# Minibinder variants against a KilA-N domain-containing protein

The target is a KilA-N domain-containing protein from Enterobacterales.

Target sequence: MTMSQLEALPIVIEGHSFICNDQRMWNLNEIHRVLGLPASKMPSEWNNKIRTQLDRSGNFRTVNGDGGGTWATEAGTVAYAMWVSTDFYLMVINAFIFMRNDAIVRERVAVKQADEANANLSIAAPKADIFDGRLNRGGK

Starting binder sequence: MTKEEIKEELIKLDIEIDENLEKITKIPEKHAESDDEEEKQKEADKYVEKHVKLSSKFYKLLDELE

Predicted complex (target, then binder):
Amino acid sequence: MTMSQLEALPIVIEGHSFICNDQRMWNLNEIHRVLGLPASKMPSEWNNKIRTQLDRSGNFRTVNGDGGGTWATEAGTVAYAMWVSTDFYLMVINAFIFMRNDAIVRERVAVKQADEANANLSIAAPKADIFDGRLNRGGK
Amino acid sequence: MTKEEIKEELIKLDIEIDENLEKITKIPEKHAESDDEEEKQKEADKYVEKHVKLSSKFYKLLDELE
């Protein structure tokens, strides 16, 4: 994968890819539409206390007009999923878990390649080792 | 911070975020015998607030690498 991490951090839910904007926000209305969620679960229908607290801390941006909607940070997107249903919450957190891990792995590989070019030597072939941070994600 | 220090911090934040999200999934089980919806909501608010802080740091550091 050679796409810039600044330009896209895709989360994948039920085989559909949703990319972030330059503020690291994902479009909740696109998620709702593409996944065929019920009309009662449109982002505009979400108005509980958690939504209000997240709004106050800058987790949403509303864009009007064509292609608009509610854009949300990871925390806002996950909170939206929690409001939708427990099953959807689990799908969305797993999508973010995989995406964050992929982003970390890519950054470790990129640094290794740059270091080897600068050193002008074949001293070692370090592997991208993500273990120490990732093994406990699923075990509960 | 050096790039390697940033990467180590990203790993730590990633773990903390995952642990925090797991705690949210367990709120119904912890309060299975309670009808106190305010207590359930208060616990959820705590973990949601923590998620905001941790993920904001994660993406800021990730953007510094790029």

All structures and effects on binding described here are computed predictions, not measurements.

## The binder's first helix

With T25S, the binder likely ranks alongside the running best, here the starting design. Binder T25 rests against target Y89, whereas serine, a methyl group smaller, only grazes target Y89 and L90. That packing appears dispensable, and threonine stays.

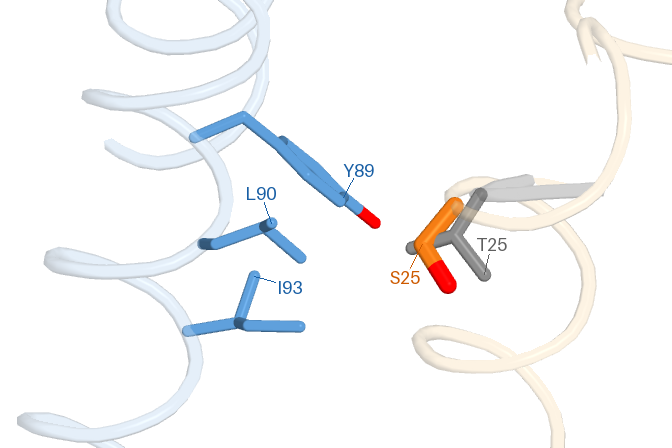
T25S near target Y89, L90 and I93, with the old side chain in gray, the new one in orange and target residues in blue. Throughout, dashed lines are the polar contacts of just the one model drawn; the text goes by what most predictions agree on, which may be fewer bonds.

I17E is predicted to reduce affinity sharply. Binder I17 lies against target R100, while the glutamate variant yields no reliable bound structure. A charge replaces a nonpolar side chain, but without a dependable model the cause of the drop remains open. The change is dropped.

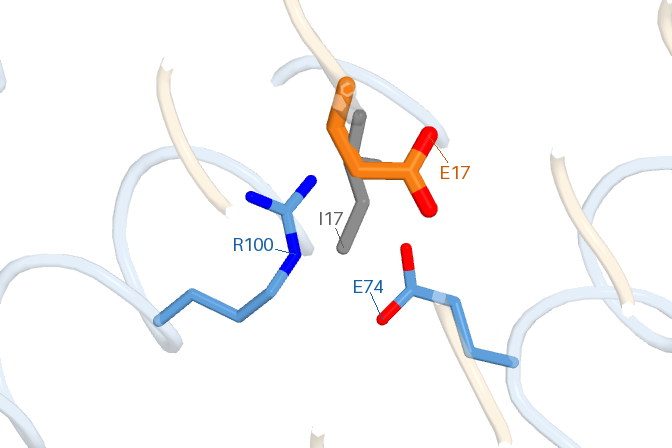
I17E with target E74 and R100, the variant being overlaid on the earlier design's pose.

I11V leaves the modelled complex about as stable as before. Both side chains merely brush target I104 and R108, so the missing carbon probably matters little. Binder E66 also loses contact with target L6. Isoleucine is retained.

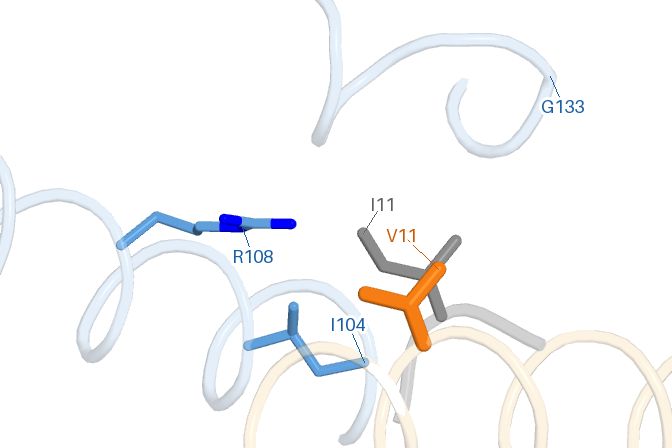
I11V with target I104, R108 and G133.

With K7V, the binder is predicted to bind better than the running best. Binder K7 lies against target V111; valine instead meets target E107, as binder L62 now does too. A short nonpolar side chain may let the helices settle against this stretch of the target, and it removes a positive charge near target R108. The variant becomes the running best.

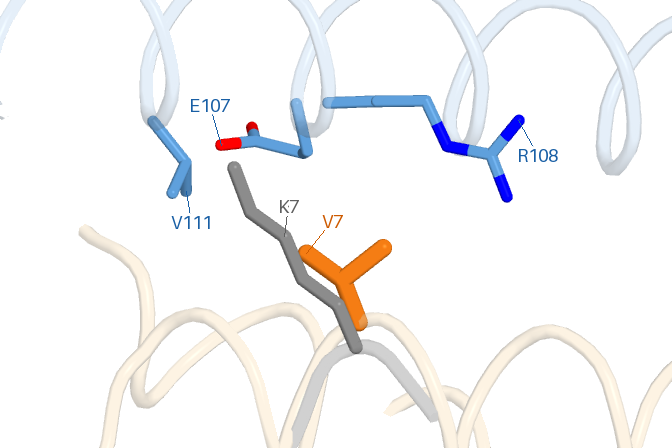
K7V with target E107, R108 and V111.

L21R is expected to weaken binding greatly. Binder L21 sits against target I93 and takes part in a backbone hydrogen bond with target Y89, whereas the arginine variant cannot be placed on the target with confidence. A long, charged side chain plausibly suits this hydrophobic patch poorly. Leucine stays.

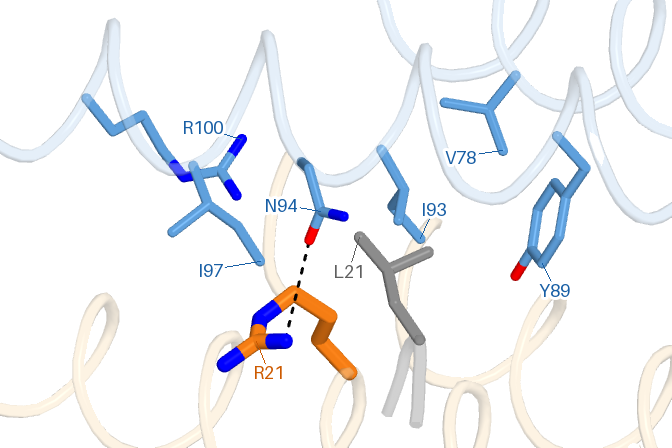
L21R with target V78, Y89, I93, N94, I97 and R100.

D18N has little effect on the computed stability of the complex. Binder D18 touches target I97 and forms a salt bridge with target R100. Asparagine keeps the first contact and replaces the second with a hydrogen bond, suggesting that the charge is not essential. Aspartate is kept.

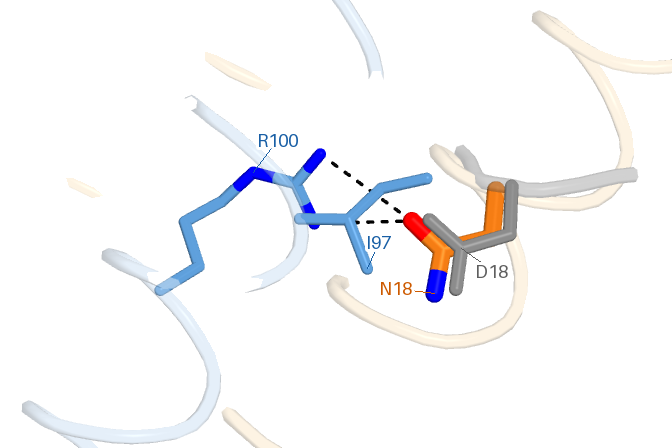
D18N with target I97 and R100.

## The patch around target M82 and Y89

With P28V, the binder likely ranks above the running best. Binder P28 has no consistent partner, whereas valine nestles against target M82, T86 and Y89. Binder I24 also reaches target M82, and binder T25 gains backbone and side-chain hydrogen bonds with target Y89, although binder D18 leaves target I97.

The gain may come both from new nonpolar packing and from removing proline, which cannot donate a helical backbone hydrogen bond. The running best now carries K7V/P28V.

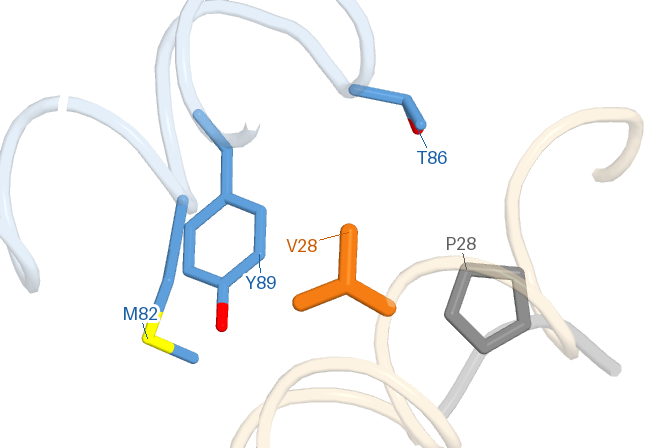
P28V with target M82, T86 and Y89, the old binder being overlaid on the new pose.

V28W is predicted to preserve affinity. Tryptophan still packs against target M82 and T86 and hydrogen-bonds to the M82 backbone, but gives up the contact with target Y89. Binder A32 also parts from target T86, and binder K40 loses its hydrogen bond to the M82 backbone. The large ring seems to trade one set of contacts for another, and valine remains.

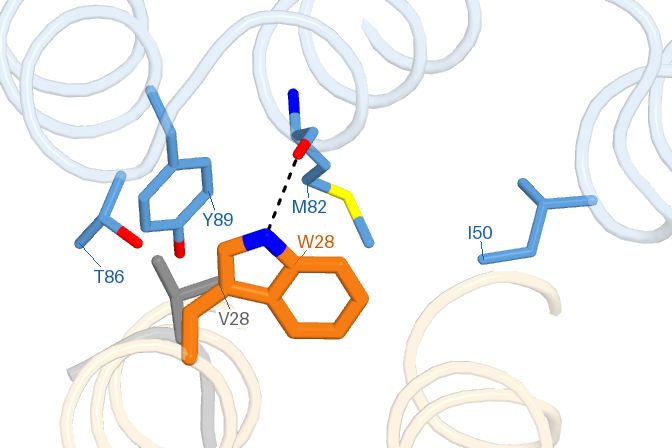
V28W with target I50, M82, T86 and Y89.

## The chain ends and binder position 24

E4K leaves the predicted stability essentially unchanged. Binder E4 sits near the similarly charged target D115. Lysine removes that pairing but only skims target V111 and D115, forming no salt bridge, so the position appears peripheral. The change is not adopted.

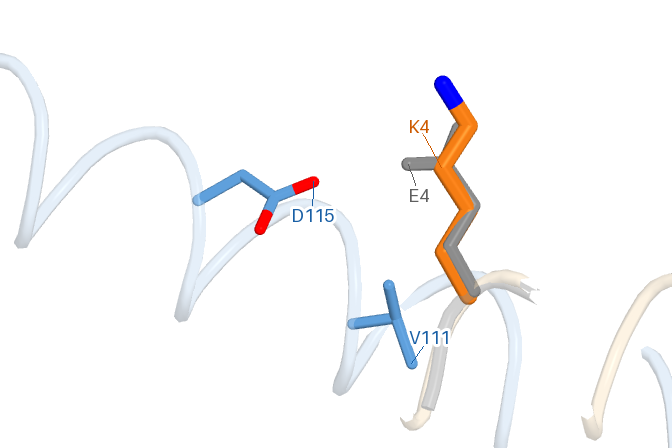
E4K with target V111 and D115.

With I24P, the binder likely falls far below the running best in affinity. Binder I24 packs against target M82 and Y89, while proline hardly reaches Y89. The backbone hydrogen bond between binder T25 and target Y89 disappears, as does the contact of binder V48 with target M82, although binder D18 regains target I97. Proline probably both strips away hydrophobic packing and distorts the helix. Isoleucine is kept.

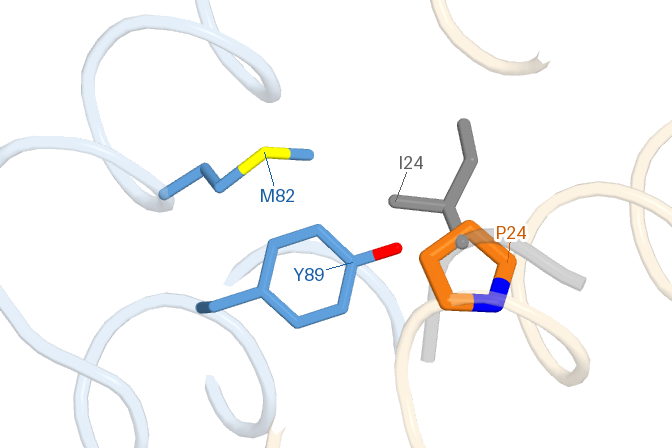
I24P with target M82 and Y89.

E66K is expected to maintain affinity for the target. The binder's terminal E66 forms a salt bridge with target R24 but lies near the negative target E107. Lysine switches partners and pairs with E107, with no evident net benefit. Glutamate stays.

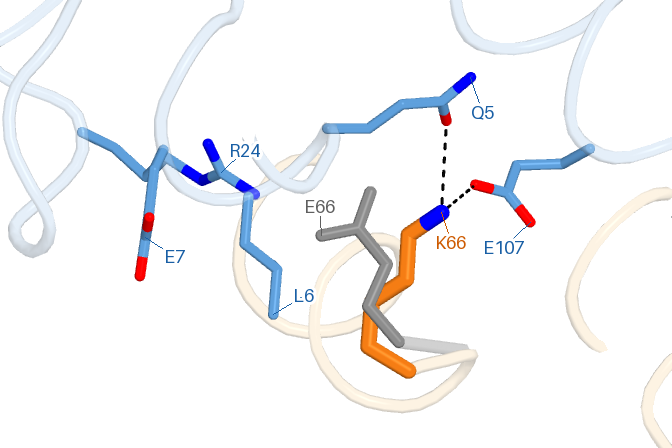
E66K with target Q5, L6, E7, R24 and E107.

E4L neither stabilizes nor destabilizes the modelled complex appreciably. Leucine removes the negative charge near target D115 but makes only glancing contact with target V111. As with lysine, relieving the apparent repulsion achieves little, and the change is set aside.

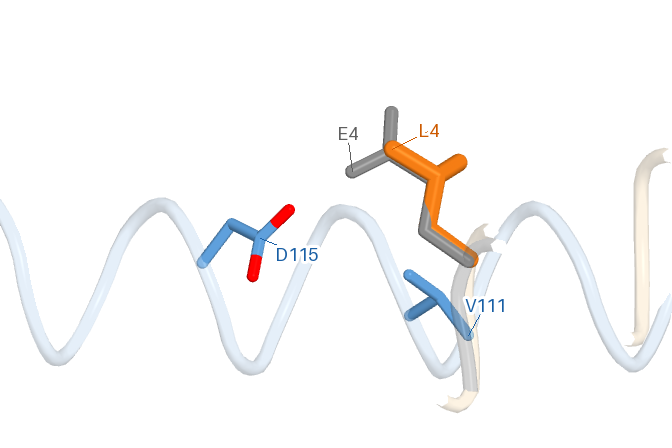
E4L with target V111 and D115.

With E66S, predicted binding is level with that of the running best. Serine has no lasting target contact, giving up both the salt bridge with target R24 and the unfavorable proximity to target E107. Since negative, positive and neutral residues fare alike, this terminus probably contributes little. E66 is retained.

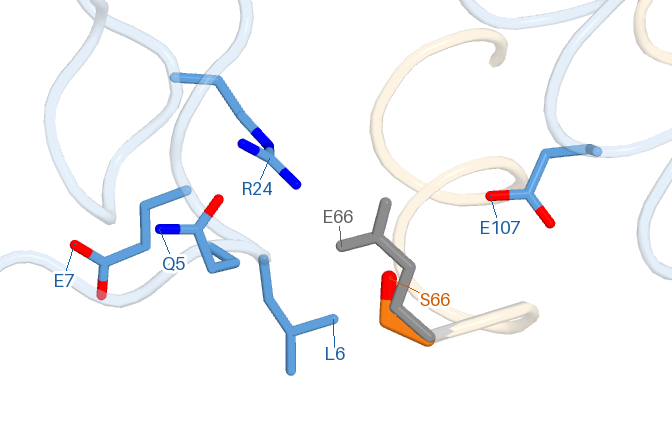
E66S with target Q5, L6, E7, R24 and E107.

## Between target M82 and R100

V28L is predicted to leave affinity about the same. Leucine keeps the contacts with target M82 and Y89 but not with T86. As with tryptophan, binder A32 and K40 lose their contacts with target T86 and the M82 backbone. The site appears to accept hydrophobic residues of several sizes without rewarding extra bulk, and valine stays.

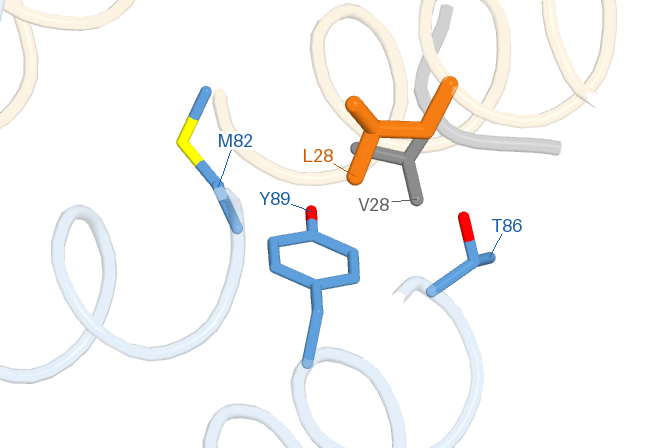
V28L with target M82, T86 and Y89.

E29D leaves the computed complex similarly stable. Binder E29 just reaches target L90, and the shorter aspartate just reaches target T86. Neither makes a substantial contact, which fits a position on the rim of the interface. The change is not carried forward.

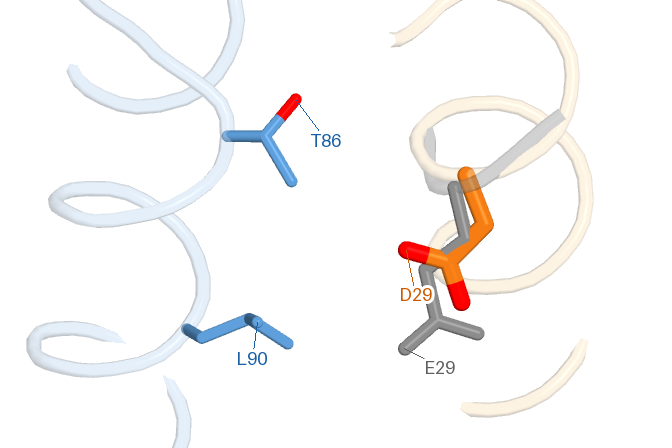
E29D with target T86 and L90.

With I17E, now made on the K7V/P28V background, the binder likely ranks alongside the running best. Glutamate keeps isoleucine's packing against target R100 and adds a salt bridge to it, but approaches the negative target E74. Binder L21 also gains contact with target I97.

Attraction and repulsion may roughly cancel. The same change fared far worse in the starting design, so the interface with K7V/P28V may be more forgiving, though neither change can be credited alone. Isoleucine is retained.

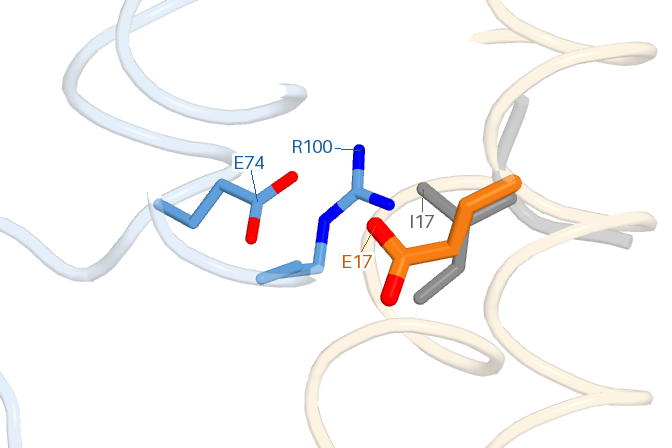
I17E with target E74 and R100.

D18E is expected to preserve affinity. The longer glutamate loses aspartate's salt bridge with target R100 and rests against target I97 instead. Together with D18N, this suggests that the salt bridge is replaceable. Aspartate remains.

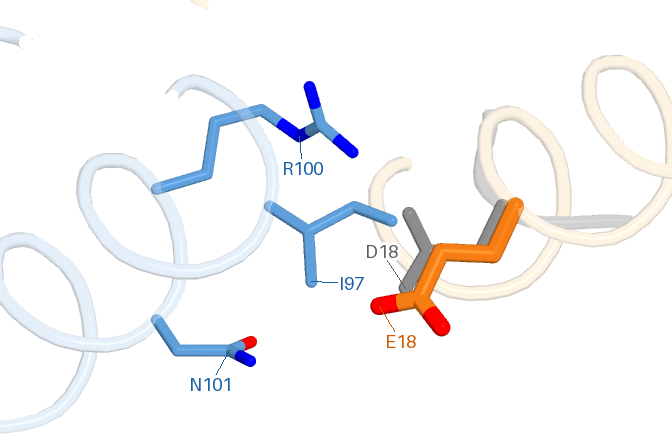
D18E with target I97, R100 and N101.

## The whole interface

The best design carries K7V/P28V. It is predicted to bind far better than the starting design, and its interface is modelled with confidence.

Final binder sequence: MTKEEIVEELIKLDIEIDENLEKITKIVEKHAESDDEEEKQKEADKYVEKHVKLSSKFYKLLDELE

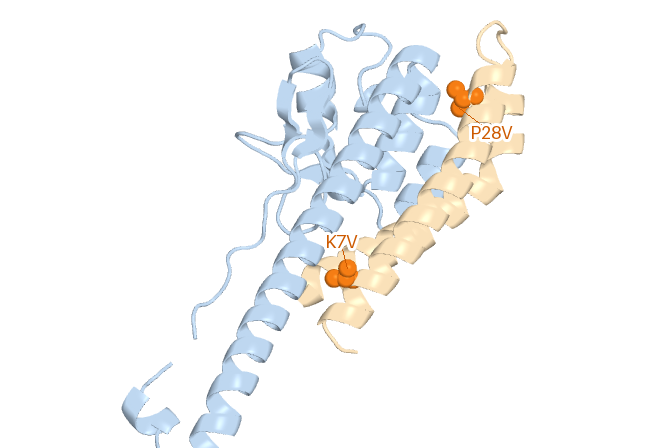
The final complex, with the target in pale blue, the binder in pale orange and side chains that differ from the start as orange spheres.

The predictions favor an unbroken first helix with nonpolar side chains at binder positions 21, 24 and 28, covering target M82, T86, Y89 and I93. Valine suffices at 28, where leucine and tryptophan do about as well. At binder position 7, beside target E107 and R108, valine is preferred to lysine.

Other modelled contacts were never varied, so their importance is inferred from structure alone. Binder L10 and F58 cover target I104, and binder D14 pairs with target R100. On the second helix, binder V48, V52 and L62 supply nonpolar packing, H51 and Y59 both pack against and hydrogen-bond to target E74, and D63 pairs with target R24.

The predictions argue against proline at binder positions 24 and 28 and arginine at 21. Isoleucine is the safer choice at 17, where tolerance of glutamate depends on the background. The conservative changes at 11, 18, 25 and 29, and the charge changes at 4 and 66, bring no clear predicted gain.